The target was a CopG family transcriptional regulator from Mesorhizobium.

Target sequence: MRELPFDVDADAVIEVGRYLDGHAKTTAVSISEALRVIRRRVNKSRVGDSGLEELIVESAAARKLALLLDNHN

Starting nanobody, numbered sequentially along its chain: EVQLLESGGGEVQPGGSLRLSCAASGFTLGDWFMSWYRQAPGKQREWVSTILRSGLTLYAESVKGRFTISRDNAKNTLYLQMSSLRAEDTAVYYCAKNSNPNYIVVGNESLIEYWGQGTLVTVKP

In silico complex, binder last:
């Protein structure tokens, strides 16, 4: 079993970056769709859904990407 | 009518702390993205922090670890707790309401629908 610090998950960071780089010029990144796609790619990671969402939002903000917050309220 | 009223600014020594408040009226603050921006003399206004509807907080790199955005939904009030203040933090601080509750481009002030009048923070040299 792989253990990583809560705020450092290399597989999740890599896959979030890859996903967002593919959206560099899109209208908006859907949070619900990003979570679905990235979760399947990092299914071995121990990062929780809220941790993955936070990583996606923070990484997209750093890239100045538009976000559609359609995952829950 | 939407209104945002900032308060809590003042003079402080380097390394000091201040808490800014933004009283909101005309809307339910917790239903929206809320942000703090600041404008130093002679400079363009810059993004400082945002709190999402979910409660997730985002910060500019220059203030990360020193500033904390929060809200009190019962008081319809947004806060910015500032600590470890430096001279470069001297600015007028603005409370800002985003125009869309589900869509954000962090730091893009063209998407801000309403601004407060600002509160001045002066960190002595």
């Amino acid at each position: 079993m792989r253990e990583l610090p809560f705020d450092v998950d290399a597989d999740a960071v890599i896959e979030v970056g890859r996903y967002l780089d593919g959206h560099a010029k899109t209208t908006a990144v859907s949070i619900s769709e990003a979570l679905r796609v990235i979760r399947r790619r990092v299914n071995k990671s121990r990062v929780g859904d809220s941790g993955l969402e936070e990583l996606i939002v923070e990484s997209a903000a750093a890239r100045k990407l538009a976000l559609l917050l359609d995952n829950h309220n | 009518e939407v209104q945002l009223l900032e308060s809590g600014g003042g003079e402080v020594q380097p390394g000091g702390s201040l808490r800014l408040s933004c009283a909101a009226s005309g809307f339910t603050l917790g239903d929206w993205f809320m942000s703090w921006y600041r404008q130093a003399p002679g400079k363009q206004r810059e993004w400082v922090s945002t709190i999402l509807r979910s409660g997730l907080t985002l910060y500019a790199e220059s203030v990360k670890g020193r500033f904390t955005i929060s809200r009190d939904n019962a008081k319809n009030t947004l806060y910015l707790q500032m600590s470890s203040l430096r001279a470069e933090d001297t600015a007028v601080y603005y409370c800002a309401k985003n125009s869309n509750p589900n869509y954000i481009v962090v730091g893009n002030e063209s998407l801000i629908e309403y601004w407060g009048q600002g509160t001045l923070v002066t960190v002595k040299p």

The structures and outcomes here are all model predictions, plausible but never measured.

## Leu56Asn

We begin in the binder's CDR2 loop, where Leu56 rested against the target's Glu54 and Val57. For predicted binding, Leu56Asn was very harmful, and it was dropped. The model could not place this variant confidently, perhaps because a polar amide makes poor cover for a hydrophobic valine.

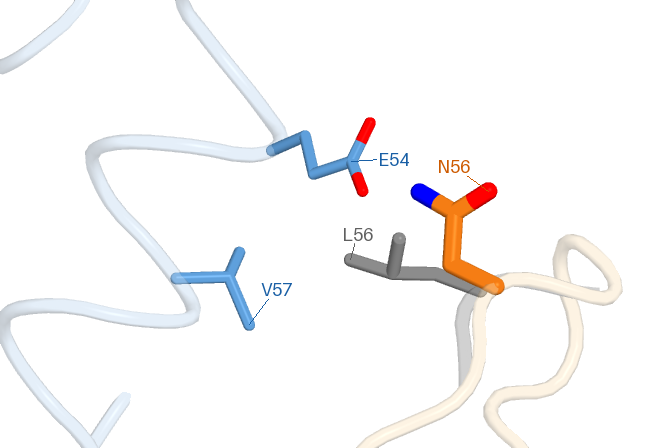
Leu56Asn laid onto the earlier pose, with the old side chain gray, the new one orange, and target Glu54 and Val57 blue. The close-ups each come from a single predicted structure, whose polar contacts are dashed; the text follows the consensus of the predictions, so the two can differ.

## Arg53Phe

Nearby, binder Arg53 only grazed the target's Leu69 and Asn73. Arg53Phe was worth a look because it sharply impaired modelled binding, so arginine stayed. No reliable pose emerged, and such light contacts do not explain so large a loss.

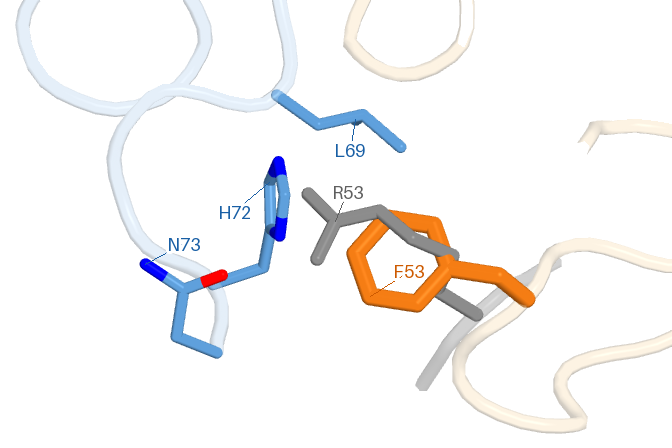
Arg53Phe beside target Leu69, His72 and Asn73.

## Phe33Val and Ile104Tyr

In CDR1, Phe33 leaned on target Leu69, while in CDR3, Ile104 lay against target Leu67 and shared a backbone hydrogen bond with it. Following Phe33Val and Ile104Tyr, the nanobody was predicted to bind more strongly, and both changes were carried forward. Val33 hardly reached Leu69, but Tyr104 now packed there instead of on Leu67, keeping the hydrogen bond. One ring may have stood in for the other, though neither change can take the credit alone.

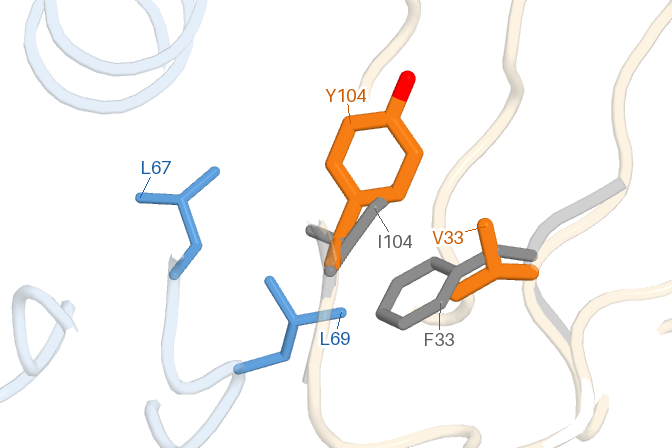
Phe33Val and Ile104Tyr with target Leu67 and Leu69.

## Val33Ile

That left the binder's Val33 just brushing target Leu69. The Val33Ile variant was a better predicted binder than the best design so far, and replaced it. Isoleucine also touched Leu69 only lightly, and binder Tyr104 lost its packing there. The extra carbon may have filled space better, but the contacts do not show why it helped.

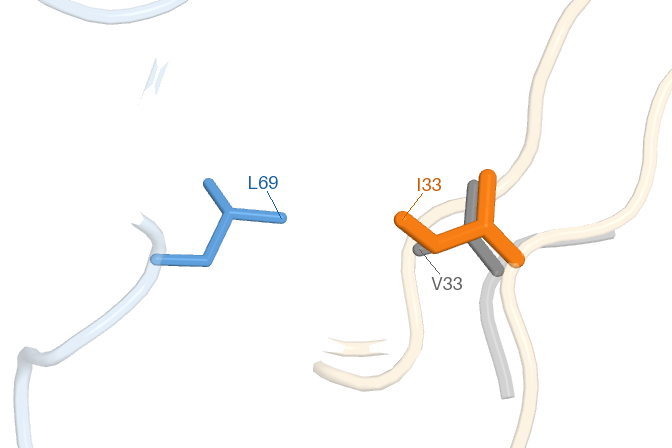
Val33Ile near target Leu69.

## Leu58Glu and Asn102Ser

Binder Leu58, in CDR2, covered the target's helical residues Val57, Glu58 and Ala61, while Asn102, in CDR3, made a backbone hydrogen bond with target Leu69. Together, Leu58Glu and Asn102Ser were very harmful to computed binding, and neither was kept. Serine preserved the bond, but the new glutamate only skimmed the helix. A negative charge beside hydrophobic and acidic residues is a plausible culprit, although it was not tested alone.

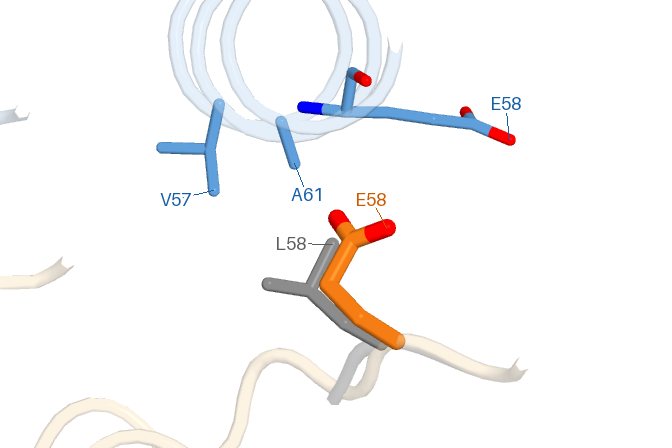
Leu58Glu facing target Val57, Glu58 and Ala61.

## Leu56Ile

Back in CDR2, Leu56 still sat on target Glu54 and Val57. Leu56Ile deserved attention because it improved predicted binding, and it was carried forward. Isoleucine held both contacts and added target Glu53. Branching closer to the backbone probably fitted this helix better while keeping the contact hydrophobic.

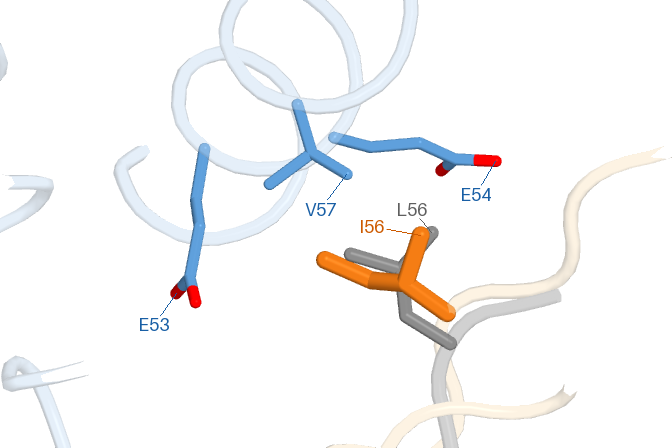
Leu56Ile against target Glu53, Glu54 and Val57.

## Val105Leu

Over in CDR3, Val105 rested on target Ala66. Following Val105Leu, the nanobody was expected to bind about as strongly as before, so valine stayed. Leucine reached target Lys64 as well as Ala66, but the extra contact apparently added little.

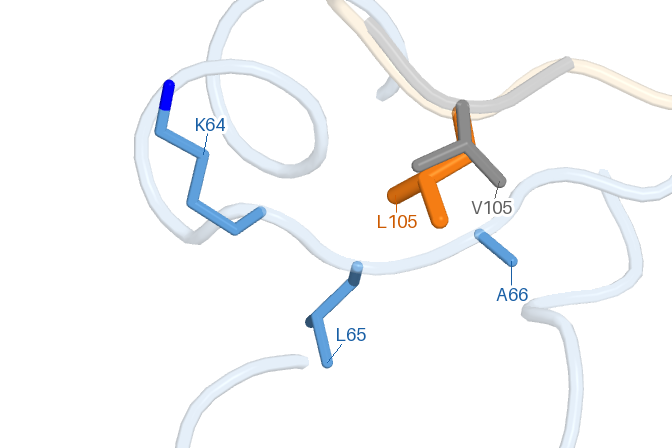
Val105Leu alongside target Lys64, Leu65 and Ala66.

## Ser99Gly

Ser99, also in CDR3, had no lasting contact with the target. In the model, the Ser99Gly variant was about as good a binder as the best design so far, and it was not adopted. Glycine made no steady contact either, which probably explains the result.

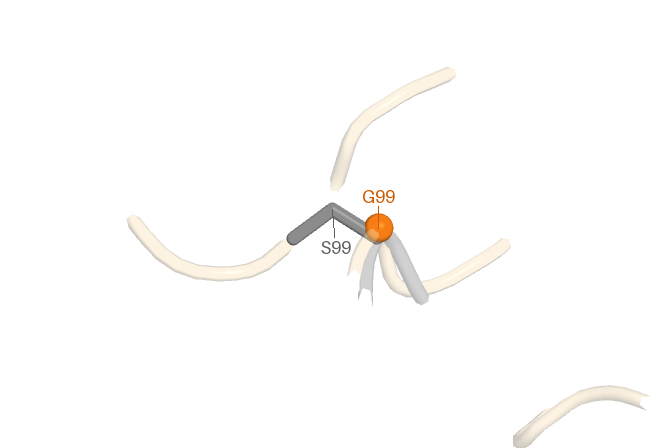
Ser99Gly, with no target residue close enough to draw.

## Tyr104Phe and Glu113Gln

Binder Tyr104 held target Leu67 through packing and a backbone hydrogen bond, whereas Glu113, further along CDR3, had no steady target partner. For predicted binding, Tyr104Phe with Glu113Gln was inconsequential, and the pair was set aside. Phenylalanine kept both interactions and glutamine gained none, suggesting that neither the hydroxyl nor the charge mattered much.

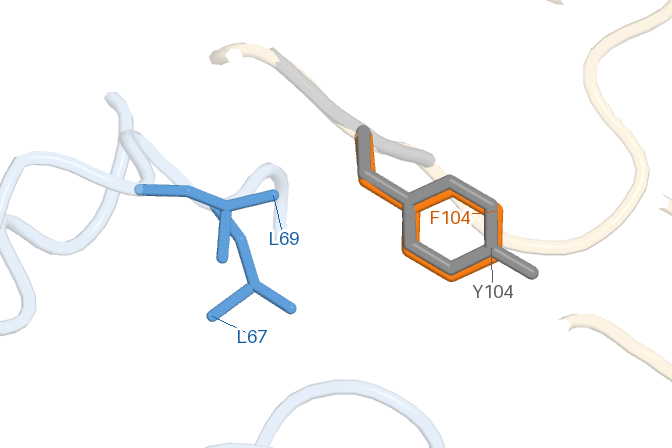
Tyr104Phe with target Leu67 and Leu69.

## Asn108Asp

Asn108 was another CDR3 residue without a consistent target contact. Asn108Asp was worth a look because it hardly moved modelled binding, and asparagine remained. Aspartate likewise found no partner, so its charge was probably too far away to matter.

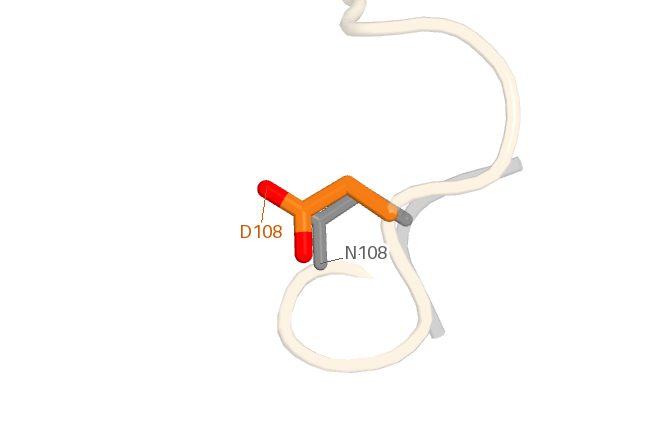
Asn108Asp, with no target residue within drawing range.

## Tyr104Phe

Now consider binder Tyr104 alone, still packed against and hydrogen-bonded to target Leu67. Following Tyr104Phe, computed binding was about as strong as before, and tyrosine stayed. The backbone bond survived, the Leu67 packing dropped away, and binder Ser54 settled against target His72. Again, the hydroxyl seemed dispensable.

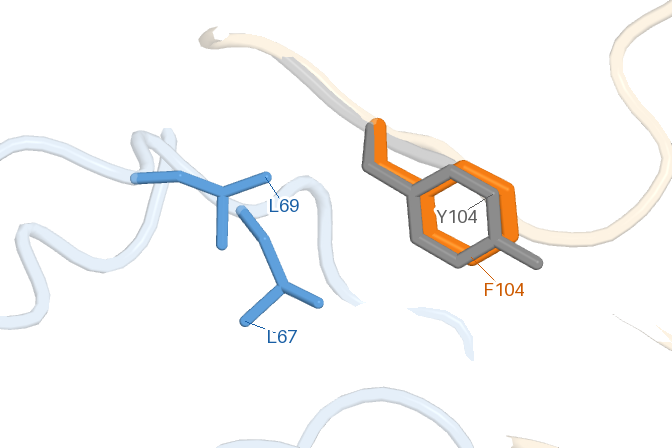
Tyr104Phe beside target Leu67 and Leu69.

## Leu58Lys

Binder Leu58 still spanned target Val57, Glu58 and Ala61. The Leu58Lys variant was a far worse predicted binder than the best design so far, and was discarded. Its pose was uncertain, even though lysine might have paired with the target's glutamate. Taken with the variant carrying Leu58Glu, this suggests that the patch prefers a hydrophobic side chain to either charge.

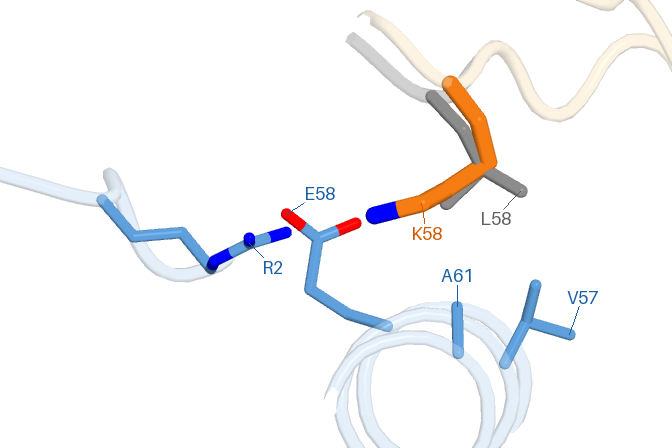
Leu58Lys with target Arg2, Val57, Glu58 and Ala61.

## Ile56Met and Thr57Gln

In CDR2, Ile56 lay across target Glu53, Glu54 and Val57, while its neighbour Thr57 grazed target Glu58. For modelled binding, Ile56Met with Thr57Gln was harmful, and both were dropped. Methionine kept Glu54 and Val57 but lost Glu53, and glutamine made no steady contact. A flexible, unbranched chain may fit position 56 less snugly, though either change could be responsible.

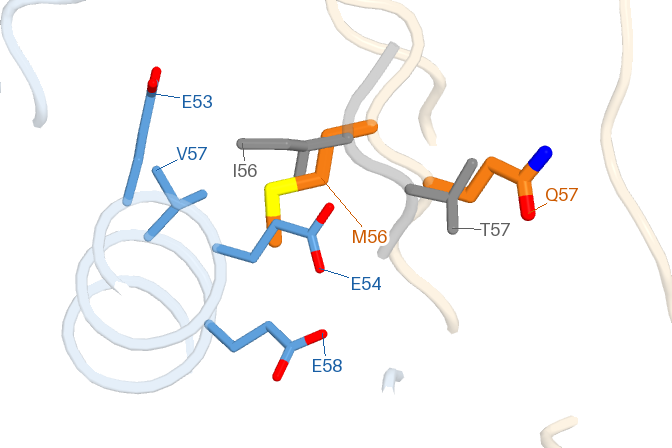
Ile56Met and Thr57Gln by target Glu53, Glu54, Val57 and Glu58.

## Leu52Gly and Asn102Pro

Leu52, in CDR2, bridged target Val57 and Leu69. Binder Asn102 bonded to the Leu69 backbone and by now also made a hydrogen bond to target His72. Leu52Gly with Asn102Pro merited attention because it severely impaired predicted binding, and neither was kept. The model found no convincing pose. Glycine removes a hydrophobic side chain, while proline constrains the backbone and cannot donate a hydrogen bond, so either could have done the damage.

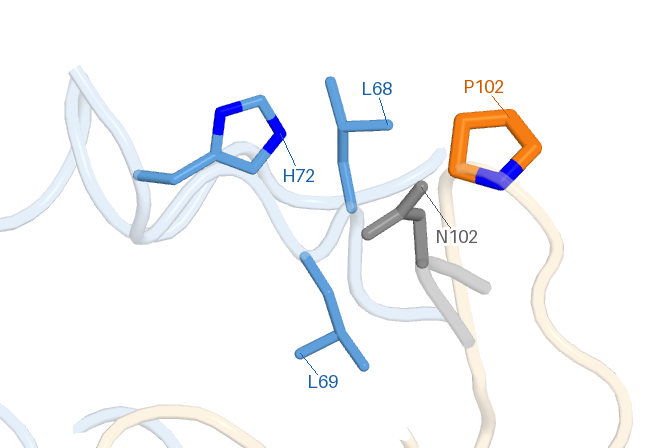
Asn102Pro near target Leu68, Leu69 and His72.

## Val106Trp

In CDR3, Val106 nestled against target Ala61 and Lys64. Following Val106Trp, the nanobody was predicted to bind far more weakly, so valine stayed. Tryptophan touched the same residues, so the contacts alone give no explanation, but its bulk may have strained the fit.

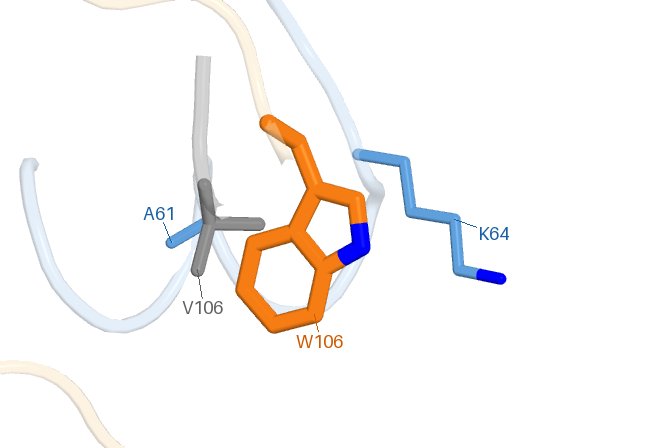
Val106Trp against target Ala61 and Lys64.

## Ser54Arg and Val105Gln

Ser54, in CDR2, just reached target Glu53, and binder Val105 sat on target Ala66. The variant with Ser54Arg and Val105Gln was about as good a predicted binder as the best design so far, and was not adopted. Arginine formed a salt bridge with Glu53 and a hydrogen bond to the backbone of target Asn71. Glutamine kept Ala66 and bonded to the backbone of target Lys64. However, binder Tyr104 lost its packing on target Leu67, and that loss, with the cost of stripping water from polar groups, may have cancelled the gains.

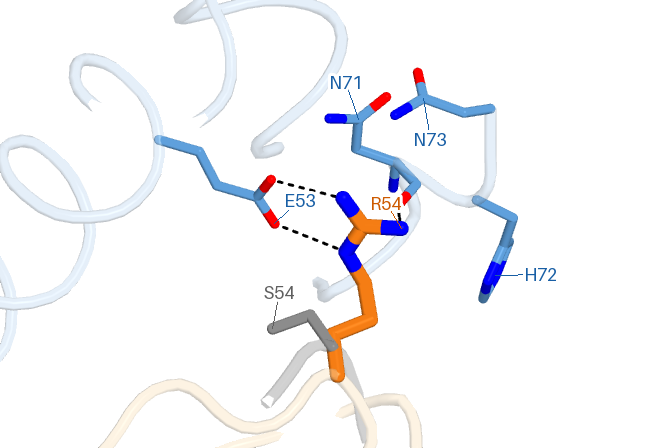
Ser54Arg among target Glu53, Asn71, His72 and Asn73.

## What this target wants

The best design overall came from the Leu56Ile step. It carried Phe33Ile, Leu56Ile and Ile104Tyr, had a confidently modelled interface, and was predicted to bind far better than the start.

Its sequence: EVQLLESGGGEVQPGGSLRLSCAASGFTLGDWIMSWYRQAPGKQREWVSTILRSGITLYAESVKGRFTISRDNAKNTLYLQMSSLRAEDTAVYYCAKNSNPNYYVVGNESLIEYWGQGTLVTVKP

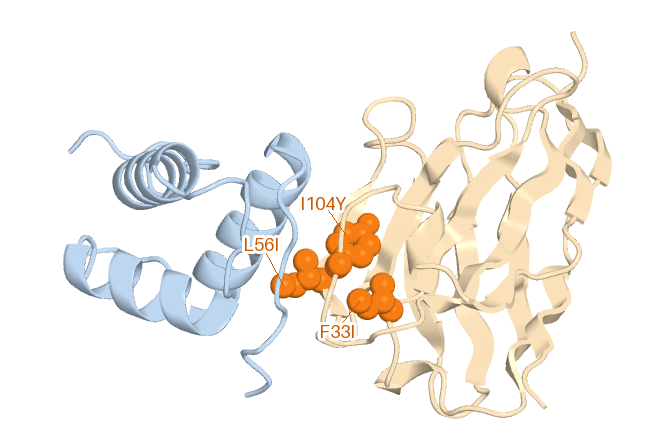
The whole final complex, with the target pale blue, the binder pale orange, and side chains that differ from the start as orange spheres.

So what did the predictions favor? Against the target's helix, they favored branched hydrophobic side chains in CDR2: isoleucine at 56, leucine at 58 and probably leucine at 52, all meeting target Val57. In CDR1, isoleucine beat valine at 33 and ended up packed against target Leu69.

Along the target's loop, they favored a CDR3 with backbone hydrogen bonds from binder positions 102 and 104 to target Leu69 and Leu67. Tyrosine or phenylalanine served at 104. Binder Tyr103 and Val105 covered target Ala66, with some freedom at 105, while compact valine suited 106.

The predictions argued against a small polar residue at binder position 56, charge at 58, great bulk at 106, phenylalanine in place of Arg53, and glycine at 52 combined with proline at 102. They offered little reward for changes away from the interface, or for extra contacts alone.